# Substitutions in a nanobody directed at a bacterial HU protein

The target is a bacterial HU family DNA-binding protein: MAEKKLITKEDLAEQLATTGRMQKGEATKAIEIVFAAIAQGLVDPEYGAVKIAGFGQFVLVERPSRTGVNPSNTDEKIEIPASRAVKFKPSKTLKDLVNGK

The starting binder is a nanobody (VHH) of 122 residues: QVQLVESGGGSVQPGESLRLSCQASGRSISPFTMAWYRQAPGKQRELVARIALLDVEIYGDSAWGRFTISRDNTRNTVYLQMTSLNVEDTAVYYCNGNRGLPRRRSGENDYWGRGTQVTVSS

Predicted starting complex, target first:
Amino acid sequence: MAEKKLITKEDLAEQLATTGRMQKGEATKAIEIVFAAIAQGLVDPEYGAVKIAGFGQFVLVERPSRTGVNPSNTDEKIEIPASRAVKFKPSKTLKDLVNGK
Amino acid sequence: QVQLVESGGGSVQPGESLRLSCQASGRSISPFTMAWYRQAPGKQRELVARIALLDVEIYGDSAWGRFTISRDNTRNTVYLQMTSLNVEDTAVYYCNGNRGLPRRRSGENDYWGRGTQVTVSS
């Protein structure tokens, strides 16, 4: 059974360096800066979303607290605290692309 | 509100090292892009180092290869490790924290310390 290969940041940097005619170290740093900016936008209390037109958007989603049970003692209830999650919502263009349209 | 207080400055000889610290209070610095700037007499303030989210480090030309920025979010502290100091590194070093994207309102998201003096002389 063949395993799927993974495209890494290093692979993206090589592609960026070739296409953009820059050194690989510069390409690596550029990728890192872009994703740091995305993270900054996600943690910003005024926004909480970063949209890349034609690709999709990253959004911060709130997960409310809830009651669960202690897995070591199912007669004991515990509170599972609220949390935040990051979701990616693909654009229609990206969805069509991955389906061969 | 965030308050930033720098420490660790002083007088050293060329070739020596110093470690600057920036203690933040009021709020966690974890969502902040943190930076060190410096200003020598008669010169404009310049970027020394920046640490963005995901710990992405960016260095100014004068600092590259000699200085290292780091952060410890559990201590709410940012550091600047300076090595191979020379007389041109003499300046007041300022800690900076910023939460905003380029289009955000300034002031509420841009905080500065009072600075710490570094003097390198033979």

The site has a helical part, from target Lys29 to Val43, where nonpolar Ile33, Phe35, Ala36, Ala37 and Ala39 lead up to polar Gln40. A loop follows, made of target Asp44, Pro45, Glu46 and Tyr47. Numbering is sequential along each chain, not an antibody scheme.

At the start, the binder's CDR2 lays Leu53, Leu54, Val56 and Ile58 against the helical part. Pro31 and Thr33 in CDR1 and Arg99 in CDR3 hydrogen-bond to target Gln40, while CDR3 Arg104 and Arg105 pair with target Glu46.

All structures and outcomes here come from computer prediction, not from experiment. Substitutions are always in the binder, and each variant is built on and compared with the current lead, initially the starting design.

1. Say we engineer Ala52Val/Leu54Gln into the binder: gain, loss, or no real change in binding? A large predicted loss. In the current lead, CDR2 Leu54 rests on target Phe35 and Ala39, and Ala52 grazes target Ala36. The variant cannot be placed reliably. Polar glutamine may suit this nonpolar patch poorly, though the valine could also contribute.

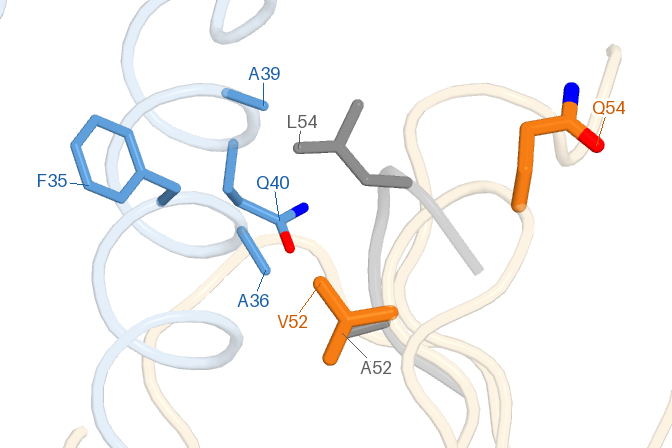
Leu54Gln/Ala52Val laid onto the earlier pose, with old side chains gray, new ones orange, and target Phe35, Ala36, Ala39 and Gln40 blue. Dashes in these pictures mark polar contacts in a single prediction; the text counts only contacts that most of the models share.

2. Would Pro31Val/Thr33Ile/Leu53Ile/Glu57Leu be a stronger or a weaker candidate? Weaker, the prediction suggests. Isoleucine cannot make the hydrogen bond that binder Thr33 offers target Gln40, and position 53 lets go of target Ala39 and Val43. Either loss could matter. The backbone hydrogen bonds from binder positions 31 and 57 survive the change of side chain.

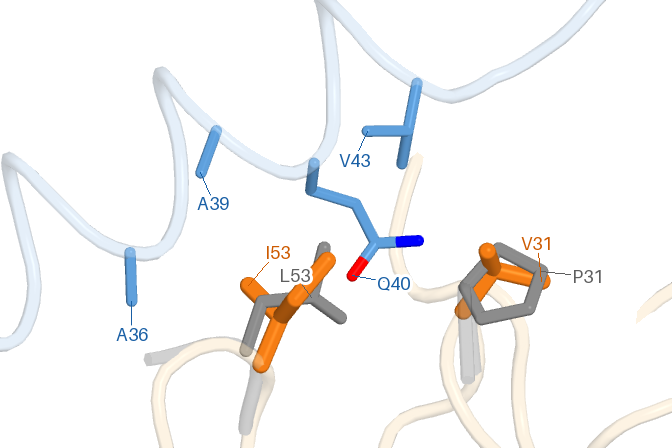
Leu53Ile/Pro31Val beside target Ala36, Ala39, Gln40 and Val43.

3. Were the binder to carry Phe32Ser/Thr33Lys/Leu54Tyr/Ile58Leu, how would it fare? Far worse, by prediction, with no dependable bound arrangement. The substitutions alter the residues meeting target Gln40, Phe35, Ala39 and Ile33 all at once, so no single cause stands out.

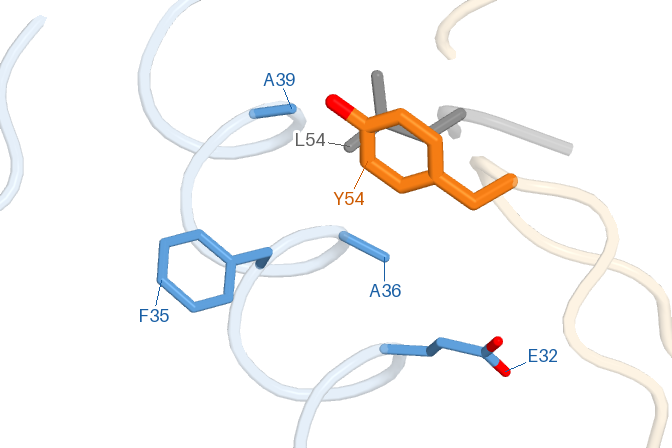
Leu54Tyr with target Glu32, Phe35, Ala36 and Ala39.

4. Is Phe32Leu/Leu54Tyr/Leu101His/Arg104Lys an upgrade or a downgrade? A steep computed downgrade, with the binder's placement uncertain. Tyrosine may fit less well than binder Leu54 against target Phe35 and Ala39, but an arginine that pairs with target Glu46 is replaced too.

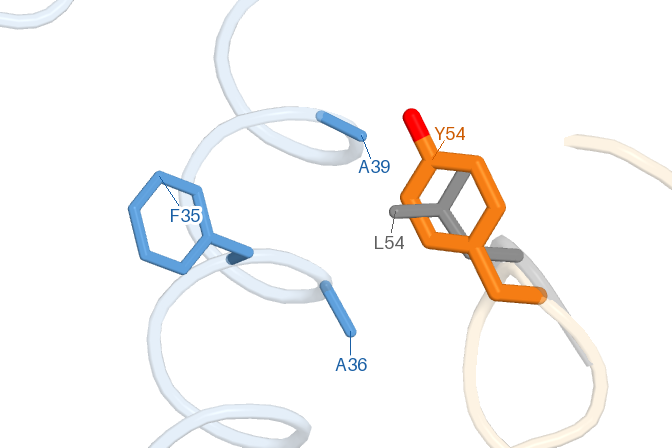
Leu54Tyr near target Phe35, Ala36 and Ala39.

5. Is Pro31Phe/Leu53Pro/Arg103Pro/Arg104Ser expected to increase affinity? No; a large decrease is expected, and no clear complex emerges. Binder Leu53 ordinarily covers target Ala39, Gln40 and Val43. Proline has less reach and may distort CDR2, while serine at 104 cannot form a salt bridge with target Glu46.

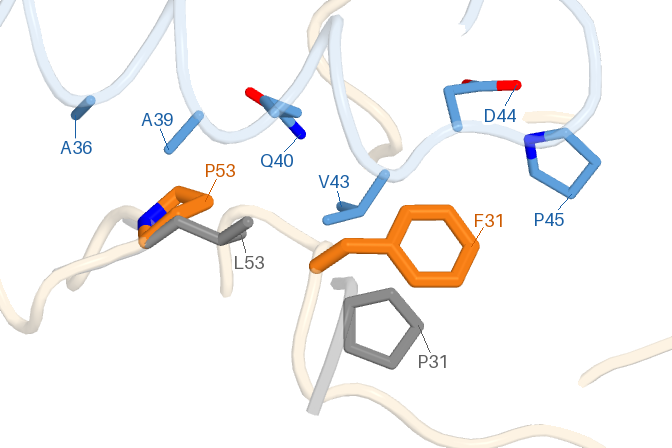
Leu53Pro/Pro31Phe with target Ala36, Ala39, Gln40, Val43, Asp44 and Pro45.

6. Say we introduce Ala52Arg/Val56Ile/Leu101Thr/Arg104Gly: gain, loss, or no real change? A predicted loss. Binder Arg52 settles on target Ala36, and Thr101 reaches target Gln40 and Asp44. However, the salt bridge from position 104 disappears, as do Pro31's hydrogen bond to target Gln40 and Leu54's contact with target Ala39. Binder Arg99 also approaches the similarly charged target Arg84. These costs apparently outweigh the additions.

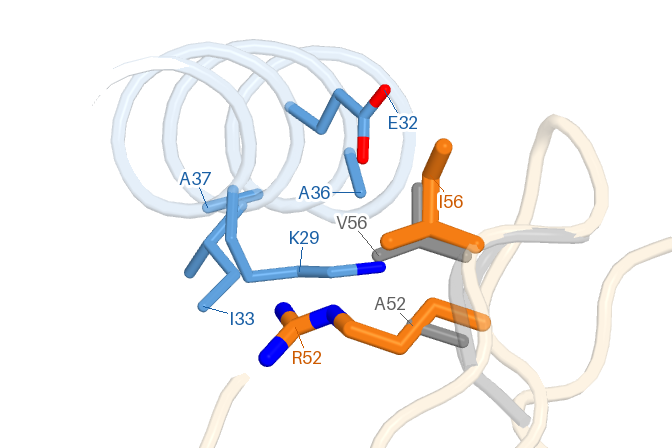
Val56Ile/Ala52Arg with target Lys29, Glu32, Ile33, Ala36 and Ala37.

7. Would Leu53Phe/Arg99Ala make a stronger or a weaker candidate? Much weaker in the model, which finds no convincing pose. An aromatic ring may fit poorly where binder Leu53 meets the helix. Binder Arg99 bonds to target Gln40 through the backbone, so any cost of losing its side chain is harder to explain.

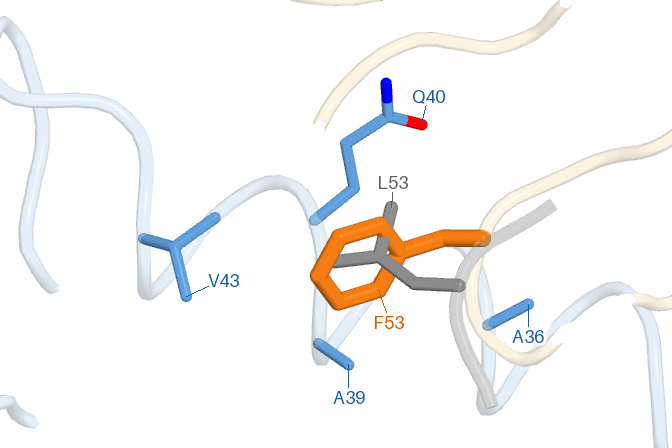
Leu53Phe beside target Ala36, Ala39, Gln40 and Val43.

8. Were the binder to carry Leu54Thr/Leu101Pro, how would it compare with the current lead? It is predicted to do far worse, and its position is unresolved. Threonine offers target Phe35 and Ala39 less nonpolar surface. Binder Leu101 only brushes the target, but proline there could reshape CDR3.

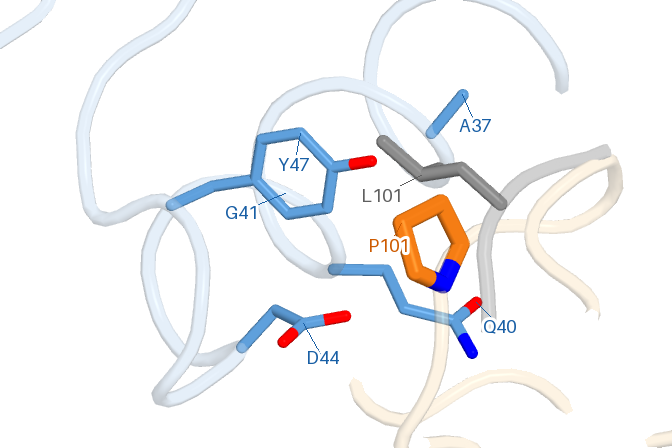
Leu101Pro with target Ala37, Gln40, Gly41, Asp44 and Tyr47.

9. Is Thr33Lys/Leu53Phe an upgrade or a downgrade? A major predicted downgrade, without a trustworthy pose. Both original residues engage target Gln40, one by hydrogen bonding and one by packing. Two larger side chains may crowd that spot.

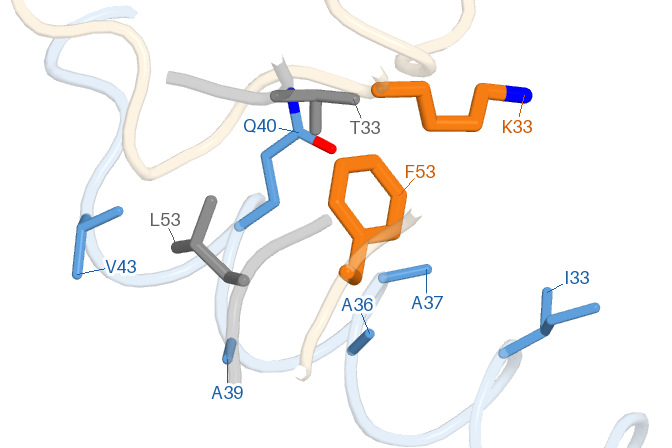
Leu53Phe/Thr33Lys with target Ile33, Ala36, Ala37, Ala39, Gln40 and Val43.

10. Is Leu54Gly/Glu57Pro/Ile58Val/Arg104Lys expected to raise affinity? No; a sharp fall is expected, and the new contacts cannot be read reliably. Glycine and valine trim the surface facing target Phe35, Ala39 and Ile33, and proline may disturb the backbone that bonds to target Lys29.

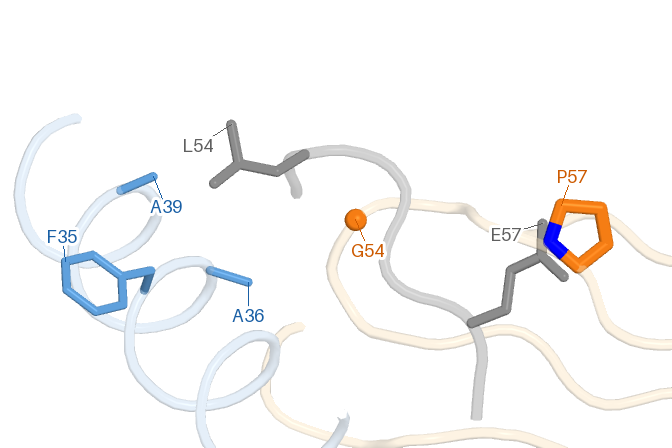
Leu54Gly/Glu57Pro with target Phe35, Ala36 and Ala39.

11. Say we build in Pro31Ile/Ala52Pro/Leu53Val/Arg104Lys: gain, loss, or no real change? A computed loss. Binder Val53 keeps leucine's partners, while Ile31 and Pro52 add packing on target Pro45 and Ala36. Yet Lys104 leaves target Glu46, Leu54 leaves target Phe35, and Val56 leaves target Ala36, which may explain the drop. Keeping a charge does not guarantee keeping its salt bridge.

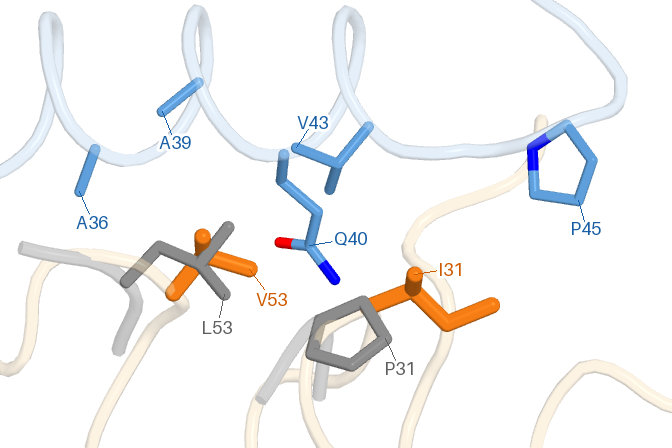
Leu53Val/Pro31Ile with target Ala36, Ala39, Gln40, Val43 and Pro45.

12. Would Ala52Thr/Ile58His be stronger or weaker? Far weaker, as modelled, with no settled binding geometry. Binder Ile58 ordinarily lies against target Ile33, and Ala52 sits near target Ala36. Both replacements are more polar, plausibly a poor match for these hydrocarbon side chains.

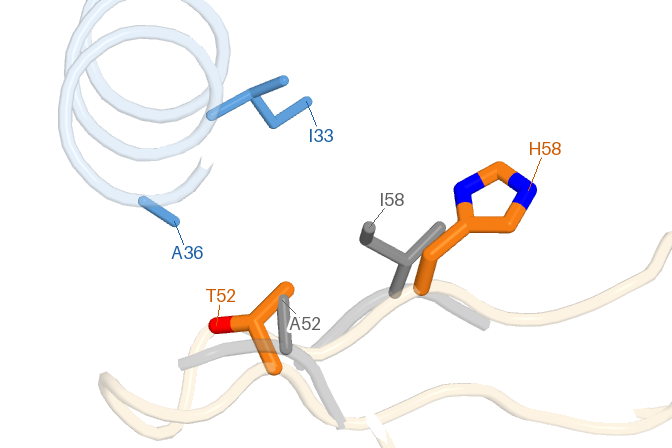
Ala52Thr/Ile58His beside target Ile33 and Ala36.

13. Were the binder to carry Phe32Gly/Leu54Phe/Asn98Asp/Arg105Tyr, how would it fare? Much worse, according to the prediction, which cannot position it with confidence. The variant replaces the leucine on target Phe35 and Ala39, removes a salt bridge to target Glu46, and makes CDR3 less positive near an acidic loop. Any of these could hurt.

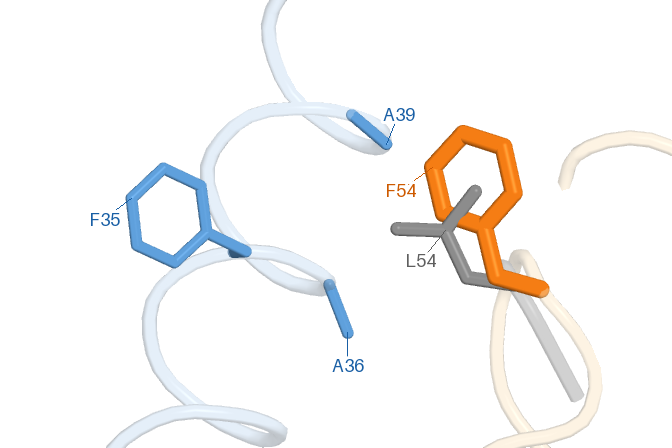
Leu54Phe laid onto the earlier pose, with target Phe35, Ala36 and Ala39.

14. Is Leu101Val/Arg104His an upgrade or a downgrade? Neither; a predicted sideways move, so the current lead stays. Binder His104 trades the salt bridge with target Glu46 for contact with target Tyr47, and Val101 gains a backbone hydrogen bond to target Asp44. That salt bridge therefore seems replaceable, at least when other contacts form.

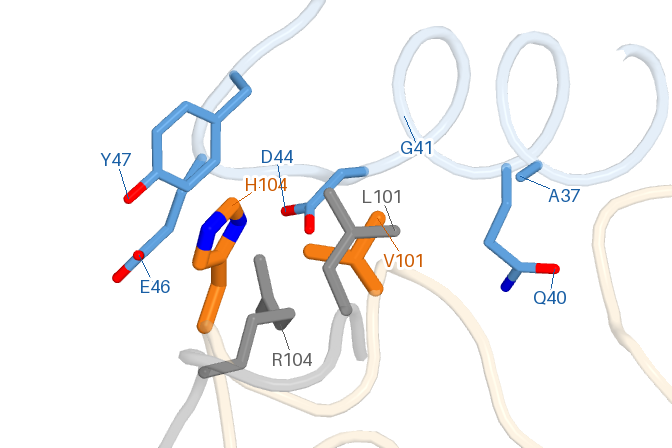
Leu101Val/Arg104His with target Ala37, Gln40, Gly41, Asp44, Glu46 and Tyr47.

15. Is Pro31Val/Leu101Phe expected to increase affinity? Yes, an increase is expected, and this variant becomes the current lead. Where binder Leu101 only skims the surface, Phe101 lies on target Ala37 and Gly41 and makes a backbone hydrogen bond to target Asp44. Alanine and glycine plausibly leave room for a broad ring. Binder Val31 stays on target Val43 but loses the bond to Gln40; its share of the outcome is not isolated.

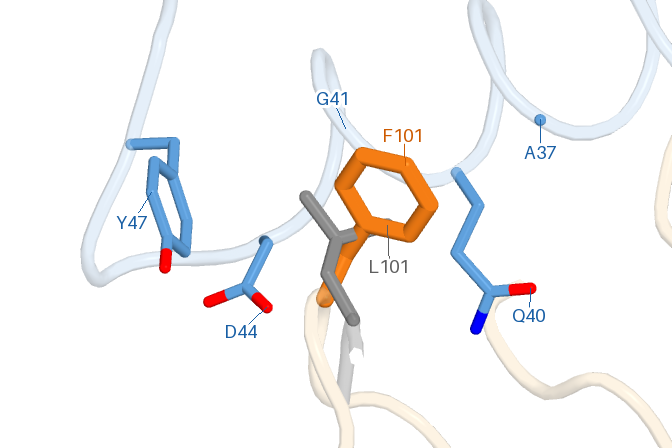
Leu101Phe with target Ala37, Gln40, Gly41, Asp44 and Tyr47.

16. Say we engineer in Thr33Asn/Phe101Leu: gain, loss, or no real change? A predicted loss. Binder Asn33 still hydrogen-bonds to target Gln40, but Leu101 holds no lasting contact. This points toward the ring's value, although the asparagine may also cost something. A regained salt bridge from binder Arg104 to target Glu46 does not make up the difference.

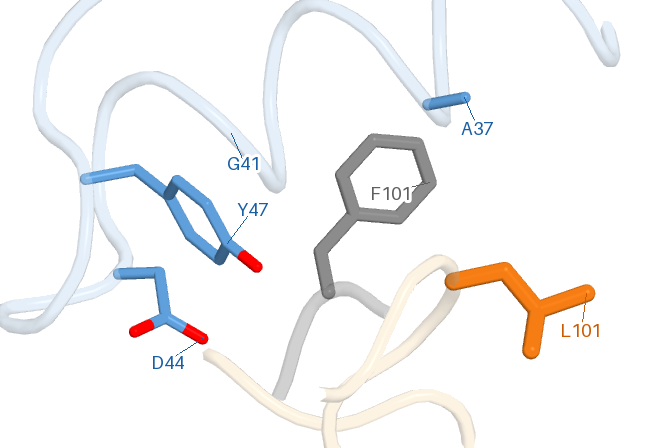
Phe101Leu with target Ala37, Gly41, Asp44 and Tyr47.

17. Would Thr33Asn/Leu54Phe/Phe101Asn/Arg105Gln be a stronger or a weaker candidate? Much weaker, the computation suggests. Binder Asn101 finds target Asp44 and Tyr47 but gives up Ala37 and Gly41, and this time Asn33 makes no hydrogen bond to target Gln40. Binder Phe54 picks up target Ala36 as Val56 loses it. The new contacts seem a poor exchange for the old.

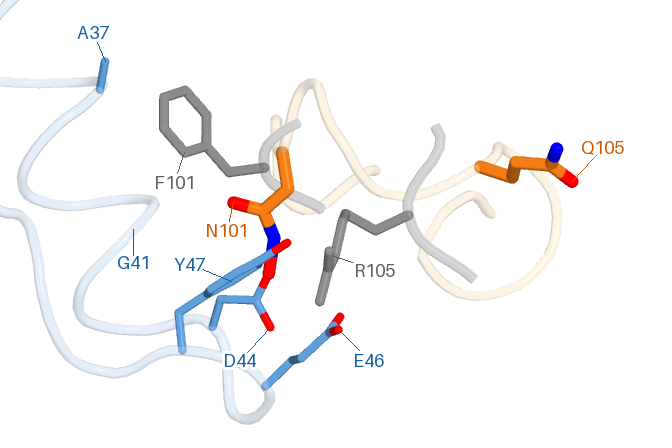
Phe101Asn/Arg105Gln with target Ala37, Gly41, Asp44, Glu46 and Tyr47.

18. Were the binder to carry Ala52Leu/Gly100Arg/Arg103Pro/Asn109Tyr, how would it fare? Better, by prediction, and all four substitutions join the current lead. Binder Arg100 lies along target Asp44 and Pro45 and forms salt bridges with Asp44 and Glu46, a region glycine scarcely reaches. Binder Tyr109 also meets Pro45, Leu52 covers target Ile33 and Ala36, and Pro103 has no stable partner. Charge pairing and added packing probably both help, despite binder Glu108 now sitting near the likewise negative target Glu46.

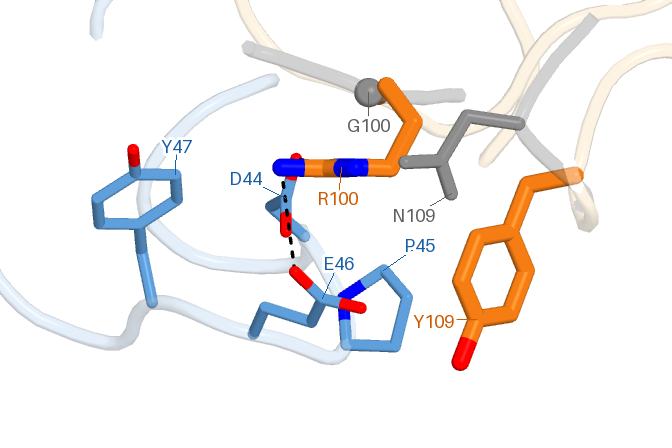
Gly100Arg/Asn109Tyr with target Asp44, Pro45, Glu46 and Tyr47.

19. Is Asn98Leu/Arg99Lys an upgrade or a downgrade? A large predicted downgrade. Binder Lys99 retains arginine's contacts with target Gln40 and Pro45, and position 98 remains marginal. Binder Arg100 slips off Pro45, but Glu108 also moves clear of target Glu46. The contacts do not explain so large a drop.

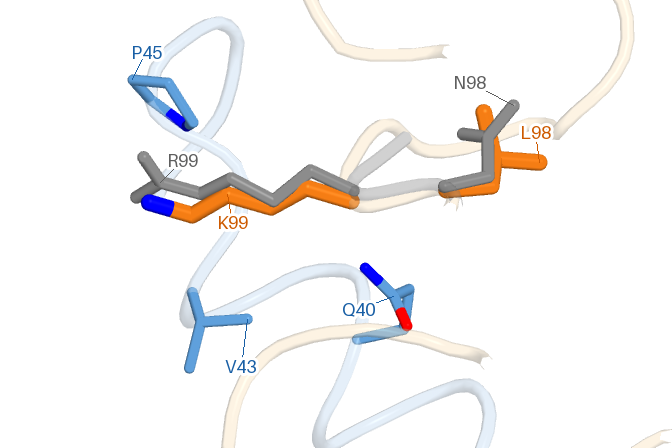
Arg99Lys/Asn98Leu with target Gln40, Val43 and Pro45.

The best design overall is variant 18, carrying Pro31Val/Ala52Leu/Gly100Arg/Leu101Phe/Arg103Pro/Asn109Tyr. Its predicted binding is far better than the starting design's, and its interface is modelled with moderate confidence.

Its sequence is: QVQLVESGGGSVQPGESLRLSCQASGRSISVFTMAWYRQAPGKQRELVARILLLDVEIYGDSAWGRFTISRDNTRNTVYLQMTSLNVEDTAVYYCNGNRRFPPRRSGEYDYWGRGTQVTVSS

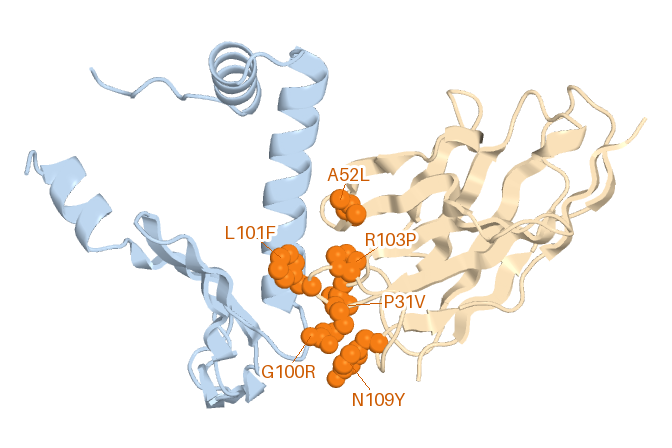
The whole final complex, target pale blue and binder pale orange, with side chains that differ from the start as orange spheres.

Because every variant combines substitutions, preferences at single positions are inferences. Along the target's helical face, the predictions favor aliphatic CDR2 side chains: leucines at 52, 53 and 54, with Val56 and Ile58, beside a backbone hydrogen bond from Glu57 to target Lys29. They favor keeping target Gln40 hydrogen-bonded by binder Thr33 and the backbone at positions 31 and 99. In CDR3, they favor Phe101 over target Ala37 and Gly41, positive Arg100 against target Asp44 and Glu46, and aromatic Tyr109 on target Pro45.

The predictions discourage replacing binder Thr33, Leu53, Leu54 or Ile58: every variant that does so falls behind, whether the newcomer is polar, aromatic, smaller or closely similar. Changes at binder Phe32, Asn98 and Arg99 likewise appear only in variants with large predicted losses. The salt bridges from binder Arg104 and Arg105 look less essential, since the best design's modelled interface does without them.